Side-chain swaps in an antibody Fv modelled against a bacterial DUF4437 domain-containing protein

The surface that the Fv covered on this bacterial DUF4437 domain-containing protein was made up of several loops, neighbouring strands and a short helical turn, and it mixed acidic with hydrophobic side chains. All structures and binding effects described here were computed, and none was measured.

Target sequence: MKRVVAHTRELEWVDGPYPGVKMKVFPSDIESGTYTILLDVPPGARLEQHDEPLNEVFYILSGTVTIEGKACTEGTYYFTPAGMSHGPFETQEGCLILVTKFSR

Starting Fv: VH: QVQLVESGGGVVQPGRSLRLSCAASGFTFSEYGMHWVRQAPGKGLEWVAIIRWNGSKKYYADSVKGRFTISRDNSKNTLHLQMNSLRAEDTAIYYCARDLMGFAGRGFWAVMAVWGQGTTVTVSS VL: QSVLTQPPSVSEAPRQRVTISCSGSSSNIGGFSVNWYQQFPGKAPKLLIYYDSMRLSGVSDRFSGSKSGTSASLAISGLQSEDEAYYYCAAADSSSNSVVFGGGTKLTVL

Modelled complex:
Amino acid sequence: MKRVVAHTRELEWVDGPYPGVKMKVFPSDIESGTYTILLDVPPGARLEQHDEPLNEVFYILSGTVTIEGKACTEGTYYFTPAGMSHGPFETQEGCLILVTKFSR
Amino acid sequence: QVQLVESGGGVVQPGRSLRLSCAASGFTFSEYGMHWVRQAPGKGLEWVAIIRWNGSKKYYADSVKGRFTISRDNSKNTLHLQMNSLRAEDTAIYYCARDLMGFAGRGFWAVMAVWGQGTTVTVSS
Amino acid sequence: QSVLTQPPSVSEAPRQRVTISCSGSSSNIGGFSVNWYQQFPGKAPKLLIYYDSMRLSGVSDRFSGSKSGTSASLAISGLQSEDEAYYYCAAADSSSNSVVFGGGTKLTVL
Repeated sequence: MKRVVAHTRELEWVDGPYPGVKMKVFPSDIESGTYTILLDVPPGARLEQHDEPLNEVFYILSGTVTIEGKACTEGTYYFTPAGMSHGPFETQEGCLILVTKFSR
Repeated sequence: QVQLVESGGGVVQPGRSLRLSCAASGFTFSEYGMHWVRQAPGKGLEWVAIIRWNGSKKYYADSVKGRFTISRDNSKNTLHLQMNSLRAEDTAIYYCARDLMGFAGRGFWAVMAVWGQGTTVTVSS
Repeated sequence: QSVLTQPPSVSEAPRQRVTISCSGSSSNIGGFSVNWYQQFPGKAPKLLIYYDSMRLSGVSDRFSGSKSGTSASLAISGLQSEDEAYYYCAAADSSSNSVVFGGGTKLTVL
């Protein structure tokens, strides 16, 4: 792995893993299984409950998302250990989330 | 160092069964979704099936639904494809492939970053 | 008939630029990222471009991907003889809960 410095302005919005969700992918070592993405989740979106194979951190940069019945706003840190189910995720106004996934 | 090696191909008659295997090494197999993709002689690529990292979800191309079963054994780092009721149109090279980034929880997000060399299945009388 | 439509072949002279198109629908390219694969005869496919425009590590910057609406393109600049291969586009498809490929494009460097 090597040091990476990247500004989000240098990255392109691409289609994310759910319909309507856009993402920016930070440069990462894909073979390590560790990566960081910026998610733009549109108003009214619902992301269904899933297990993830990696440890996952959500950090809410803007907007509000309801995660498993709890309202999460800007500044919220949400960690899910590998293999633990998480979601559903719902947002009325939309939200911007920084997501880092990493191996245990 | 990352490697996928398929096996189990061969020549079989229509209506018979065949089981393909894919041995994985050089990465943590249980963290990735896995695919089967096939290519008929002289034709393009056709996606066949995907299985989630933990095996909890499987999706199939319409052309193989009800006849093929994808499975995995994470303790042995192996992926399998059970092919029943084989038809002439199933004749192809079968590749196993690993997802790119571990988004294996959704069948809609499939990026096949690592491929095996393939194993050939011929269905003829 | 592939779900995604690609020209069967394209050709161009060395050092020139070629573009390979990929047409789909709202259920695939219109809602999901496009990935591009290169395949030499007798070899397994290799991933070149993922998430519409991201190059896999080790892929030359002569290769670029783009998407607009339900169409995507792979551009190859500075064509070299070693670029001769088949090129496939692919995307997820929500209507069939599957992955769909284009029919492939044979690139010939003249």

Residues were numbered sequentially along each chain, without an antibody numbering scheme. Each mutant was built on the current lead, initially the starting Fv, and compared with it.

1. Tryptophan in place of light-chain Tyr51, with phenylalanine in place of light-chain Leu56, was predicted to preserve affinity for the target. Both sat in CDR-L2. The tryptophan kept the tyrosine's contacts with target Met23 and Val25 and also reached Ile30, while the phenylalanine met target Glu31 from a previously unengaged position. The larger rings brought no apparent benefit, and neither was kept.

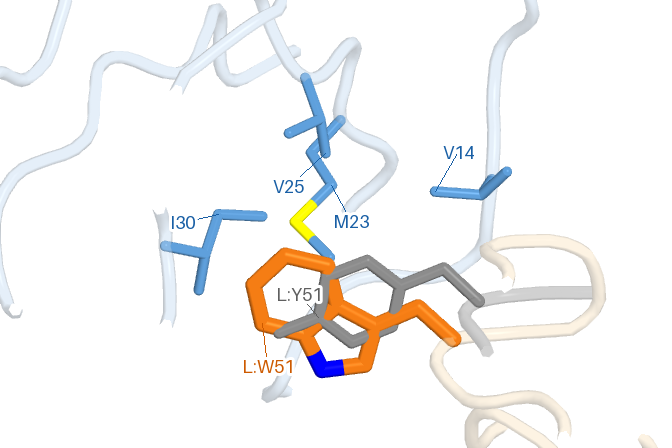
Tryptophan in place of light-chain Tyr51 near target Met23, Val25 and Ile30, with the old side chain gray, the new one orange and target residues blue. These views use one predicted model apiece and draw its polar contacts as dashes; the text counts only contacts that most of the models share.

2. When isoleucine was put in place of heavy-chain Asn54, contact with the target was expected to weaken sharply. This CDR-H2 asparagine had hydrogen-bonded to target Asp51, which an isoleucine side chain cannot do. The mutant could not be placed reliably on the target, so its contacts were unknown, but the carboxylate plausibly needed a polar partner.

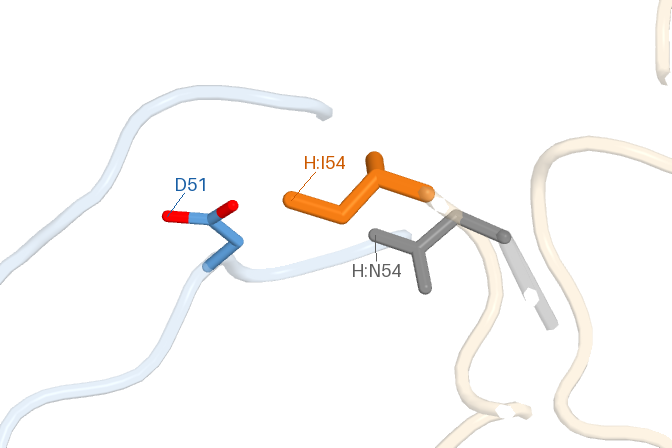
Isoleucine in place of heavy-chain Asn54, with target Asp51.

3. The mutant with leucine in place of heavy-chain Gly102 would presumably have bound on par with the current lead. The CDR-H3 glycine had only grazed target Glu52 and Pro53. Leucine lay against target Tyr35, and its backbone hydrogen-bonded to Tyr35 and Lys101. These added contacts yielded no clear gain, and glycine stayed.

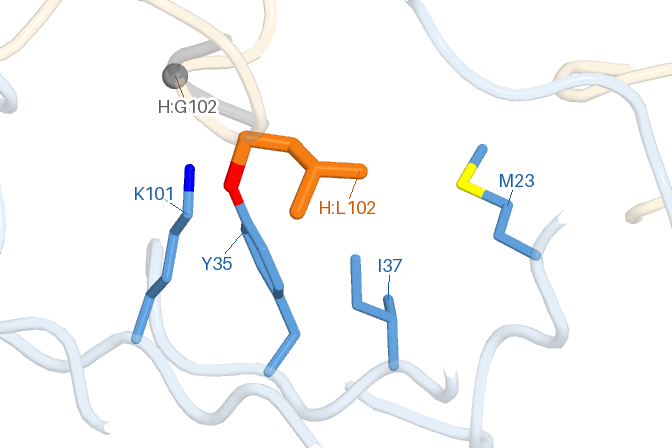
Leucine in place of heavy-chain Gly102, among target Met23, Tyr35, Ile37 and Lys101.

4. With serine in place of heavy-chain Phe103, the modelled complex bound more tightly than that of the current lead. The phenylalanine, in CDR-H3, had rested against target Tyr35, whereas serine hydrogen-bonded to target Glu52. Elsewhere, heavy-chain Ala104 met target His50, heavy-chain Arg106 formed a backbone hydrogen bond with target Pro17, and light-chain Phe32 reached target Tyr18. A small hydroxyl side chain seemed to suit the carboxylate and may have let the loop settle closer. This mutant became the lead.

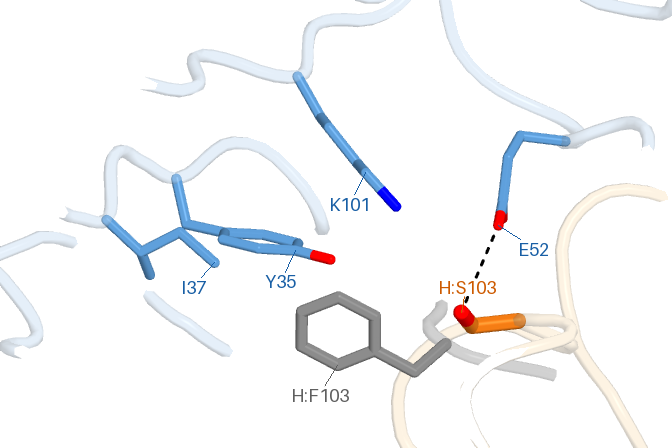
Serine in place of heavy-chain Phe103, with target Tyr35, Ile37, Glu52 and Lys101.

5. With glutamine in place of heavy-chain Met101 and tyrosine in place of light-chain Ser53, predicted affinity rose above that of the current lead. Glutamine, in CDR-H3, lay against target Gly33 and Leu54 as methionine had. In CDR-L2, serine had only brushed target Val14, but tyrosine covered Val14 and Glu12 and hydrogen-bonded to the Glu12 backbone. Heavy-chain Tyr32 and Arg98 also gained hydrogen bonds to the backbones of target Ser32 and Glu31, respectively. The credit could not be divided, and both swaps were carried forward.

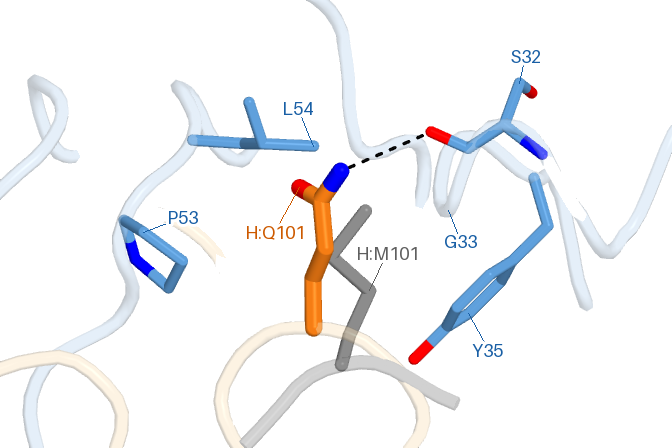
Glutamine in place of heavy-chain Met101, with target Gly33, Tyr35 and Leu54.

6. Serine in place of light-chain Gly30, compared with the current lead, was predicted to reduce affinity greatly. Either residue made only glancing contact with target Asp15, yet the Fv shifted. The hydrogen bonds from heavy-chain Tyr32 and Arg98 were lost, as was the contact of light-chain Met54 with target Val25. Local contacts did not explain this; CDR-L1 may have needed a backbone shape that favors glycine.

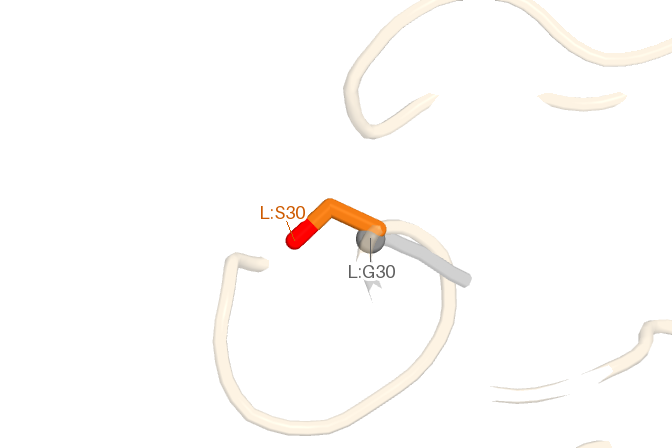
Serine in place of light-chain Gly30, with no target residue near enough to be drawn.

7. When lysine was put in place of heavy-chain Arg98, binding was expected to weaken. The arginine, at the base of CDR-H3, had hydrogen-bonded to the backbone of target Glu31. Lysine kept the charge but made no lasting contact, and the bond from heavy-chain Tyr32 to target Ser32 also disappeared. These losses accompanied the decline without establishing its cause.

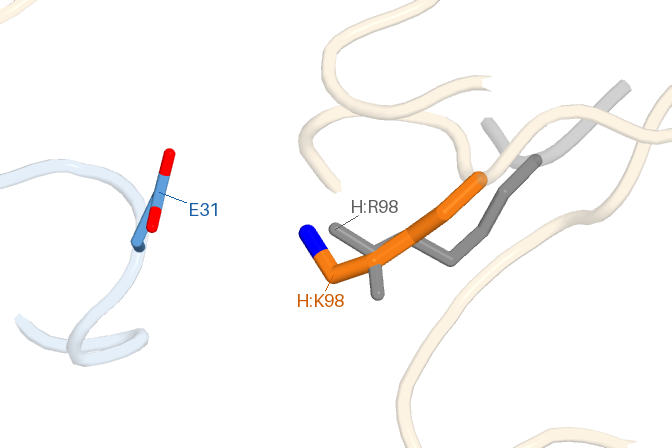
Lysine in place of heavy-chain Arg98, with target Glu31.

8. The mutant with valine in place of heavy-chain Trp53 and methionine in place of light-chain Phe32 would presumably have bound far more weakly than the current lead. The CDR-H2 tryptophan had spread over target Asp51, Glu52, Pro53 and Gly83, while the CDR-L1 phenylalanine only skimmed target Asp15, Gly16 and Pro17. No dependable binding arrangement emerged. Loss of the broad indole ring was the likelier cause, although neither swap was tested alone.

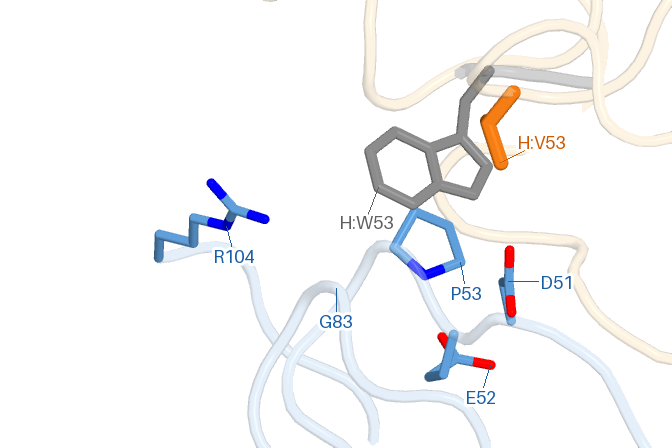
Valine in place of heavy-chain Trp53, with target Asp51, Glu52, Pro53 and Gly83.

9. With glycine in place of light-chain Tyr51 and leucine in place of light-chain Tyr53, the modelled complex bound less tightly than that of the current lead. Glycine gave up the ring's contacts with target Met23 and Val25 and merely brushed Val14. Leucine still lay against target Glu12 and Val14 but lacked the hydrogen bond, and the Fv shifted. Either loss could have loosened the hold of CDR-L2.

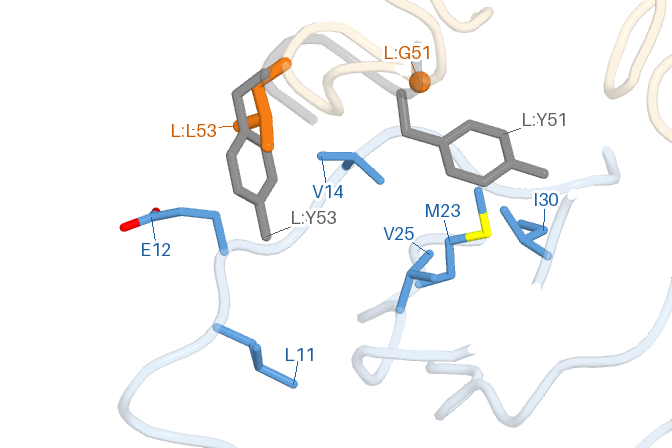
Glycine in place of light-chain Tyr51 and leucine in place of light-chain Tyr53, with target Glu12, Val14, Met23 and Val25.

10. With arginine in place of light-chain Gly31, predicted affinity sank below that of the current lead. The CDR-L1 glycine had grazed target Asp15; arginine leaned on target Pro19 and formed no salt bridge. Heavy-chain Glu31 gained a hydrogen bond to target Ser103, but the bonds from heavy-chain Tyr32 and Arg98 and the contact of light-chain Met54 with target Val25 were lost. Added bulk in this loop seemed to disturb the fit elsewhere.

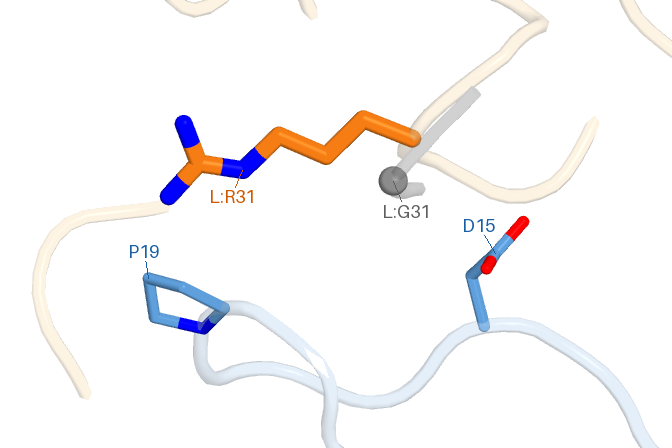
Arginine in place of light-chain Gly31, with target Asp15 and Pro19.

11. Tyrosine in place of heavy-chain Arg98, compared with the current lead, was predicted to leave affinity about the same. The ring made only faint contact with target Glu31 and did not reproduce the arginine's hydrogen bond. That bond therefore appeared dispensable, and its loss alone could not explain the lysine result. Arginine was retained.

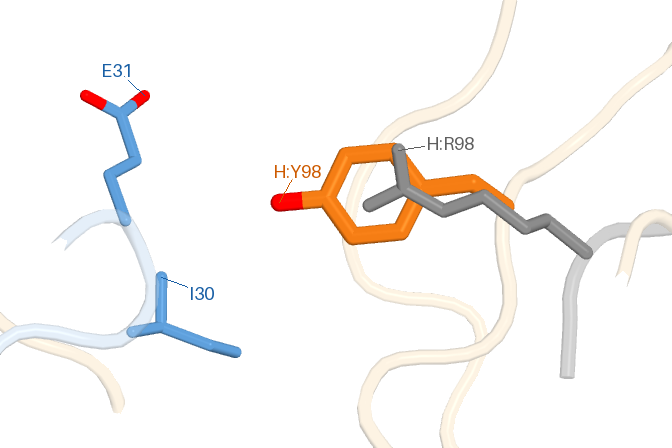
Tyrosine in place of heavy-chain Arg98, with target Ile30 and Glu31.

12. When tyrosine was put in place of light-chain Ser33, contact with the target was expected to weaken severely. The CDR-L1 serine had hydrogen-bonded to the backbone of target Asp15, and the mutant found no convincing position on the target. So close to the target's main chain, there was probably room for a hydroxyl but not for a ring.

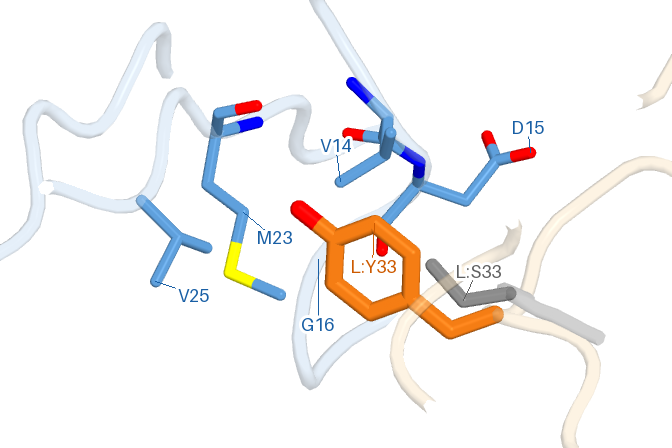
Tyrosine in place of light-chain Ser33, laid onto the earlier design's pose, with target Val14, Asp15 and Gly16.

13. The mutant with serine in place of heavy-chain Gly105 and arginine in place of heavy-chain Phe108 would presumably have bound about as well as the current lead. In CDR-H3, the glycine had skimmed target Pro17 and Tyr18, and the phenylalanine had contacted target Pro17, Met23 and Tyr35. Neither replacement engaged the target consistently, and heavy-chain Tyr32 lost its hydrogen bond. The contacts did not explain why these losses cost so little. Neither swap was kept.

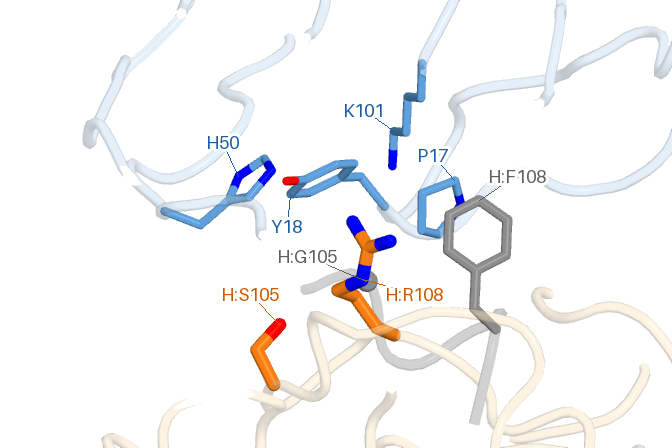
Serine in place of heavy-chain Gly105 and arginine in place of heavy-chain Phe108, with the old binder laid onto the new pose, near target Pro17, Tyr18, His50 and Lys101.

14. With glycine in place of light-chain Tyr53, the modelled complex bound less tightly than that of the current lead. The contacts with target Glu12 and Val14 vanished, along with the hydrogen bond to the Glu12 backbone and the distant one from heavy-chain Arg98. This single swap suggested that the tyrosine contributed in its own right, probably by pairing a broad ring with a hydroxyl.

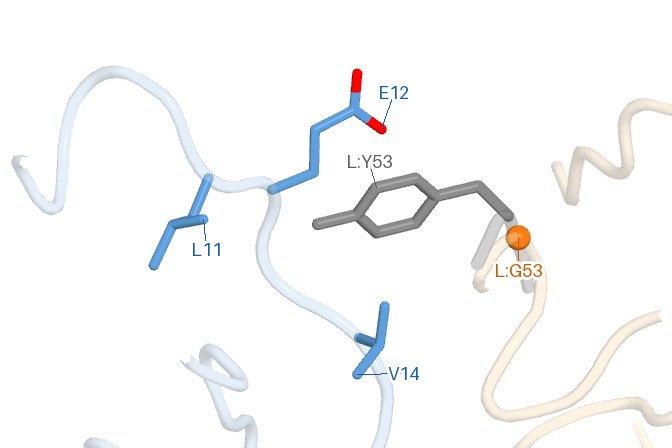
Glycine in place of light-chain Tyr53, with target Leu11, Glu12 and Val14.

15. With proline in place of light-chain Asp52, predicted affinity fell far below that of the current lead. The aspartate had lain against target Val14, close to the like charge of target Asp15. Proline removed that charge but lost steady contact with the target, although light-chain Leu56 now reached target Ile30. Its rigid ring may have distorted CDR-L2, outweighing any relief from repulsion.

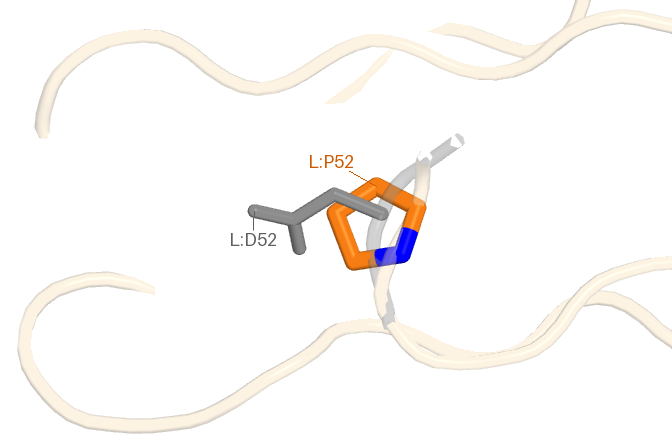
Proline in place of light-chain Asp52, with the old binder laid onto the new pose and no target residue near enough to be drawn.

16. Tyrosine in place of heavy-chain Phe108, compared with the current lead, was predicted to enhance affinity. Of the phenylalanine's target partners, Pro17, Met23 and Tyr35, only Pro17 remained. Light-chain Leu56 gained contact with target Ile30, while heavy-chain Tyr32 and Arg98 lost their hydrogen bonds. The contacts gave no clear reason for the improvement, and the added hydroxyl had no evident partner. This mutant became the lead.

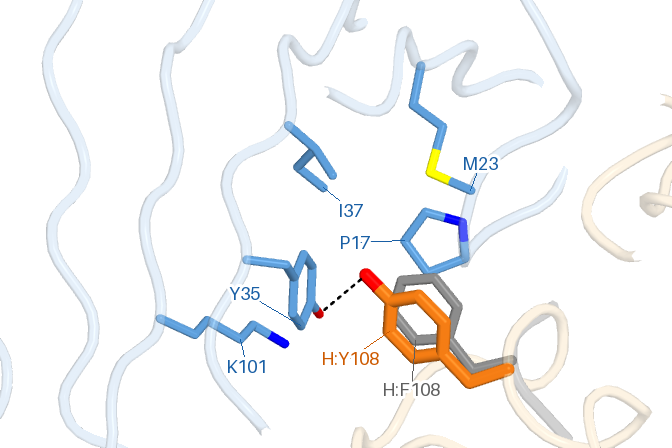
Tyrosine in place of heavy-chain Phe108, with target Pro17, Met23 and Tyr35.

17. When asparagine was put in place of heavy-chain Tyr32, binding was expected to persist essentially unchanged. This CDR-H1 tyrosine no longer had a steady partner on the target, and asparagine found none, which probably explained the tolerance. Tyrosine was retained.

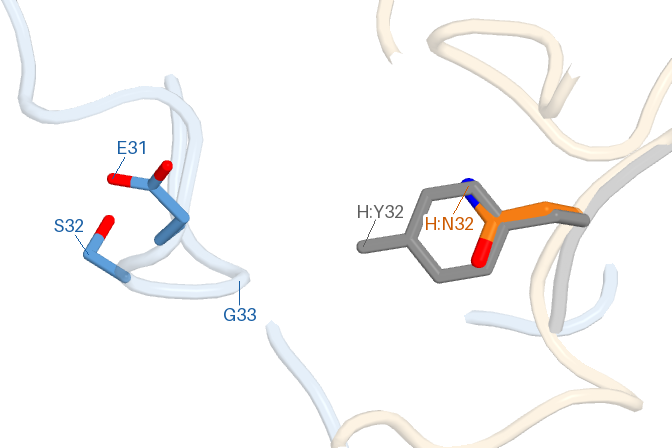
Asparagine in place of heavy-chain Tyr32, with target Glu31, Ser32 and Gly33.

18. The mutant with aspartate in place of heavy-chain Leu100 and leucine in place of light-chain Tyr53 would presumably have bound much more weakly than the current lead. The CDR-H3 leucine had rested on target Ile30, whereas aspartate only grazed Ile30 and Glu31. The new light-chain leucine kept contact with target Glu12 and Val14 but lacked the hydrogen bond. Light-chain Asp52 gained a bond to the backbone of target Asp15, and light-chain Leu56 left Ile30. A carboxylate beside a hydrophobic residue and a glutamate was plausibly costly, but neither swap was isolated.

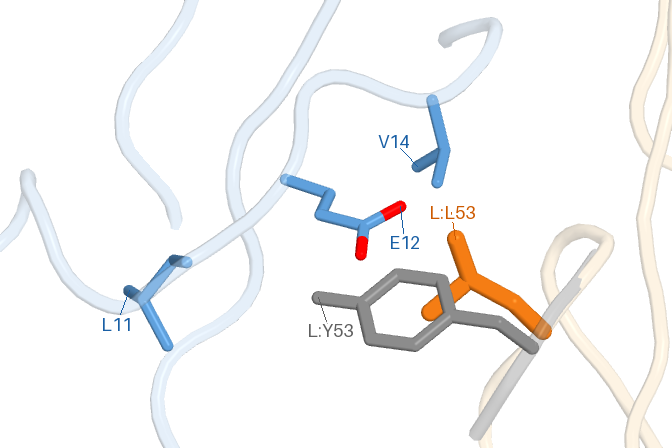
Leucine in place of light-chain Tyr53, with target Leu11, Glu12 and Val14.

Mutant 16 was the best design overall, carrying heavy-chain Gln101, Ser103 and Tyr108 and light-chain Tyr53. It was predicted to bind far better than the starting Fv, with moderate confidence in the modelled interface.

Final Fv: VH: QVQLVESGGGVVQPGRSLRLSCAASGFTFSEYGMHWVRQAPGKGLEWVAIIRWNGSKKYYADSVKGRFTISRDNSKNTLHLQMNSLRAEDTAIYYCARDLQGSAGRGYWAVMAVWGQGTTVTVSS VL: QSVLTQPPSVSEAPRQRVTISCSGSSSNIGGFSVNWYQQFPGKAPKLLIYYDYMRLSGVSDRFSGSKSGTSASLAISGLQSEDEAYYYCAAADSSSNSVVFGGGTKLTVL

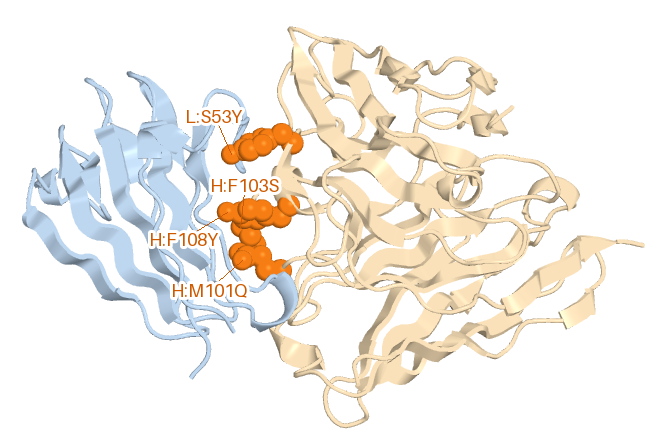
The final complex, with the target pale blue, the Fv pale orange and the side chains that differ from the start as orange spheres.

Around target Asp51 and Glu52, the predictions favored hydrogen-bond donors: heavy-chain Asn54 and Ser103, supported by Arg52, which formed a salt bridge to Asp51. A broad ring at heavy-chain Trp53 covered the same loop. In the final model, heavy-chain Gln101 hydrogen-bonded to target Tyr35, and tyrosine was preferred to phenylalanine at heavy-chain position 108, against target Pro17.

On the strands and helical turn, they favored aromatic or aliphatic cover, with light-chain Tyr51 over target Met23 and Val25, and heavy-chain Leu100 and light-chain Tyr50 and Leu56 around target Ile30. The target's Glu12 and Val14 suited light-chain Tyr53, while its Asp15 was held by the small light-chain Ser33 and a salt bridge from light-chain Lys67.

The predictions argued against enlarging light-chain Gly30, Gly31 or Ser33, against proline at light-chain position 52, and against isoleucine at heavy-chain position 54 or lysine at heavy-chain position 98. Less certainly, because the swaps came in pairs, they disfavored shrinking heavy-chain Trp53 or light-chain Tyr51 and placing an acid beside target Ile30. Extra contacts alone were no dependable guide to better predicted binding.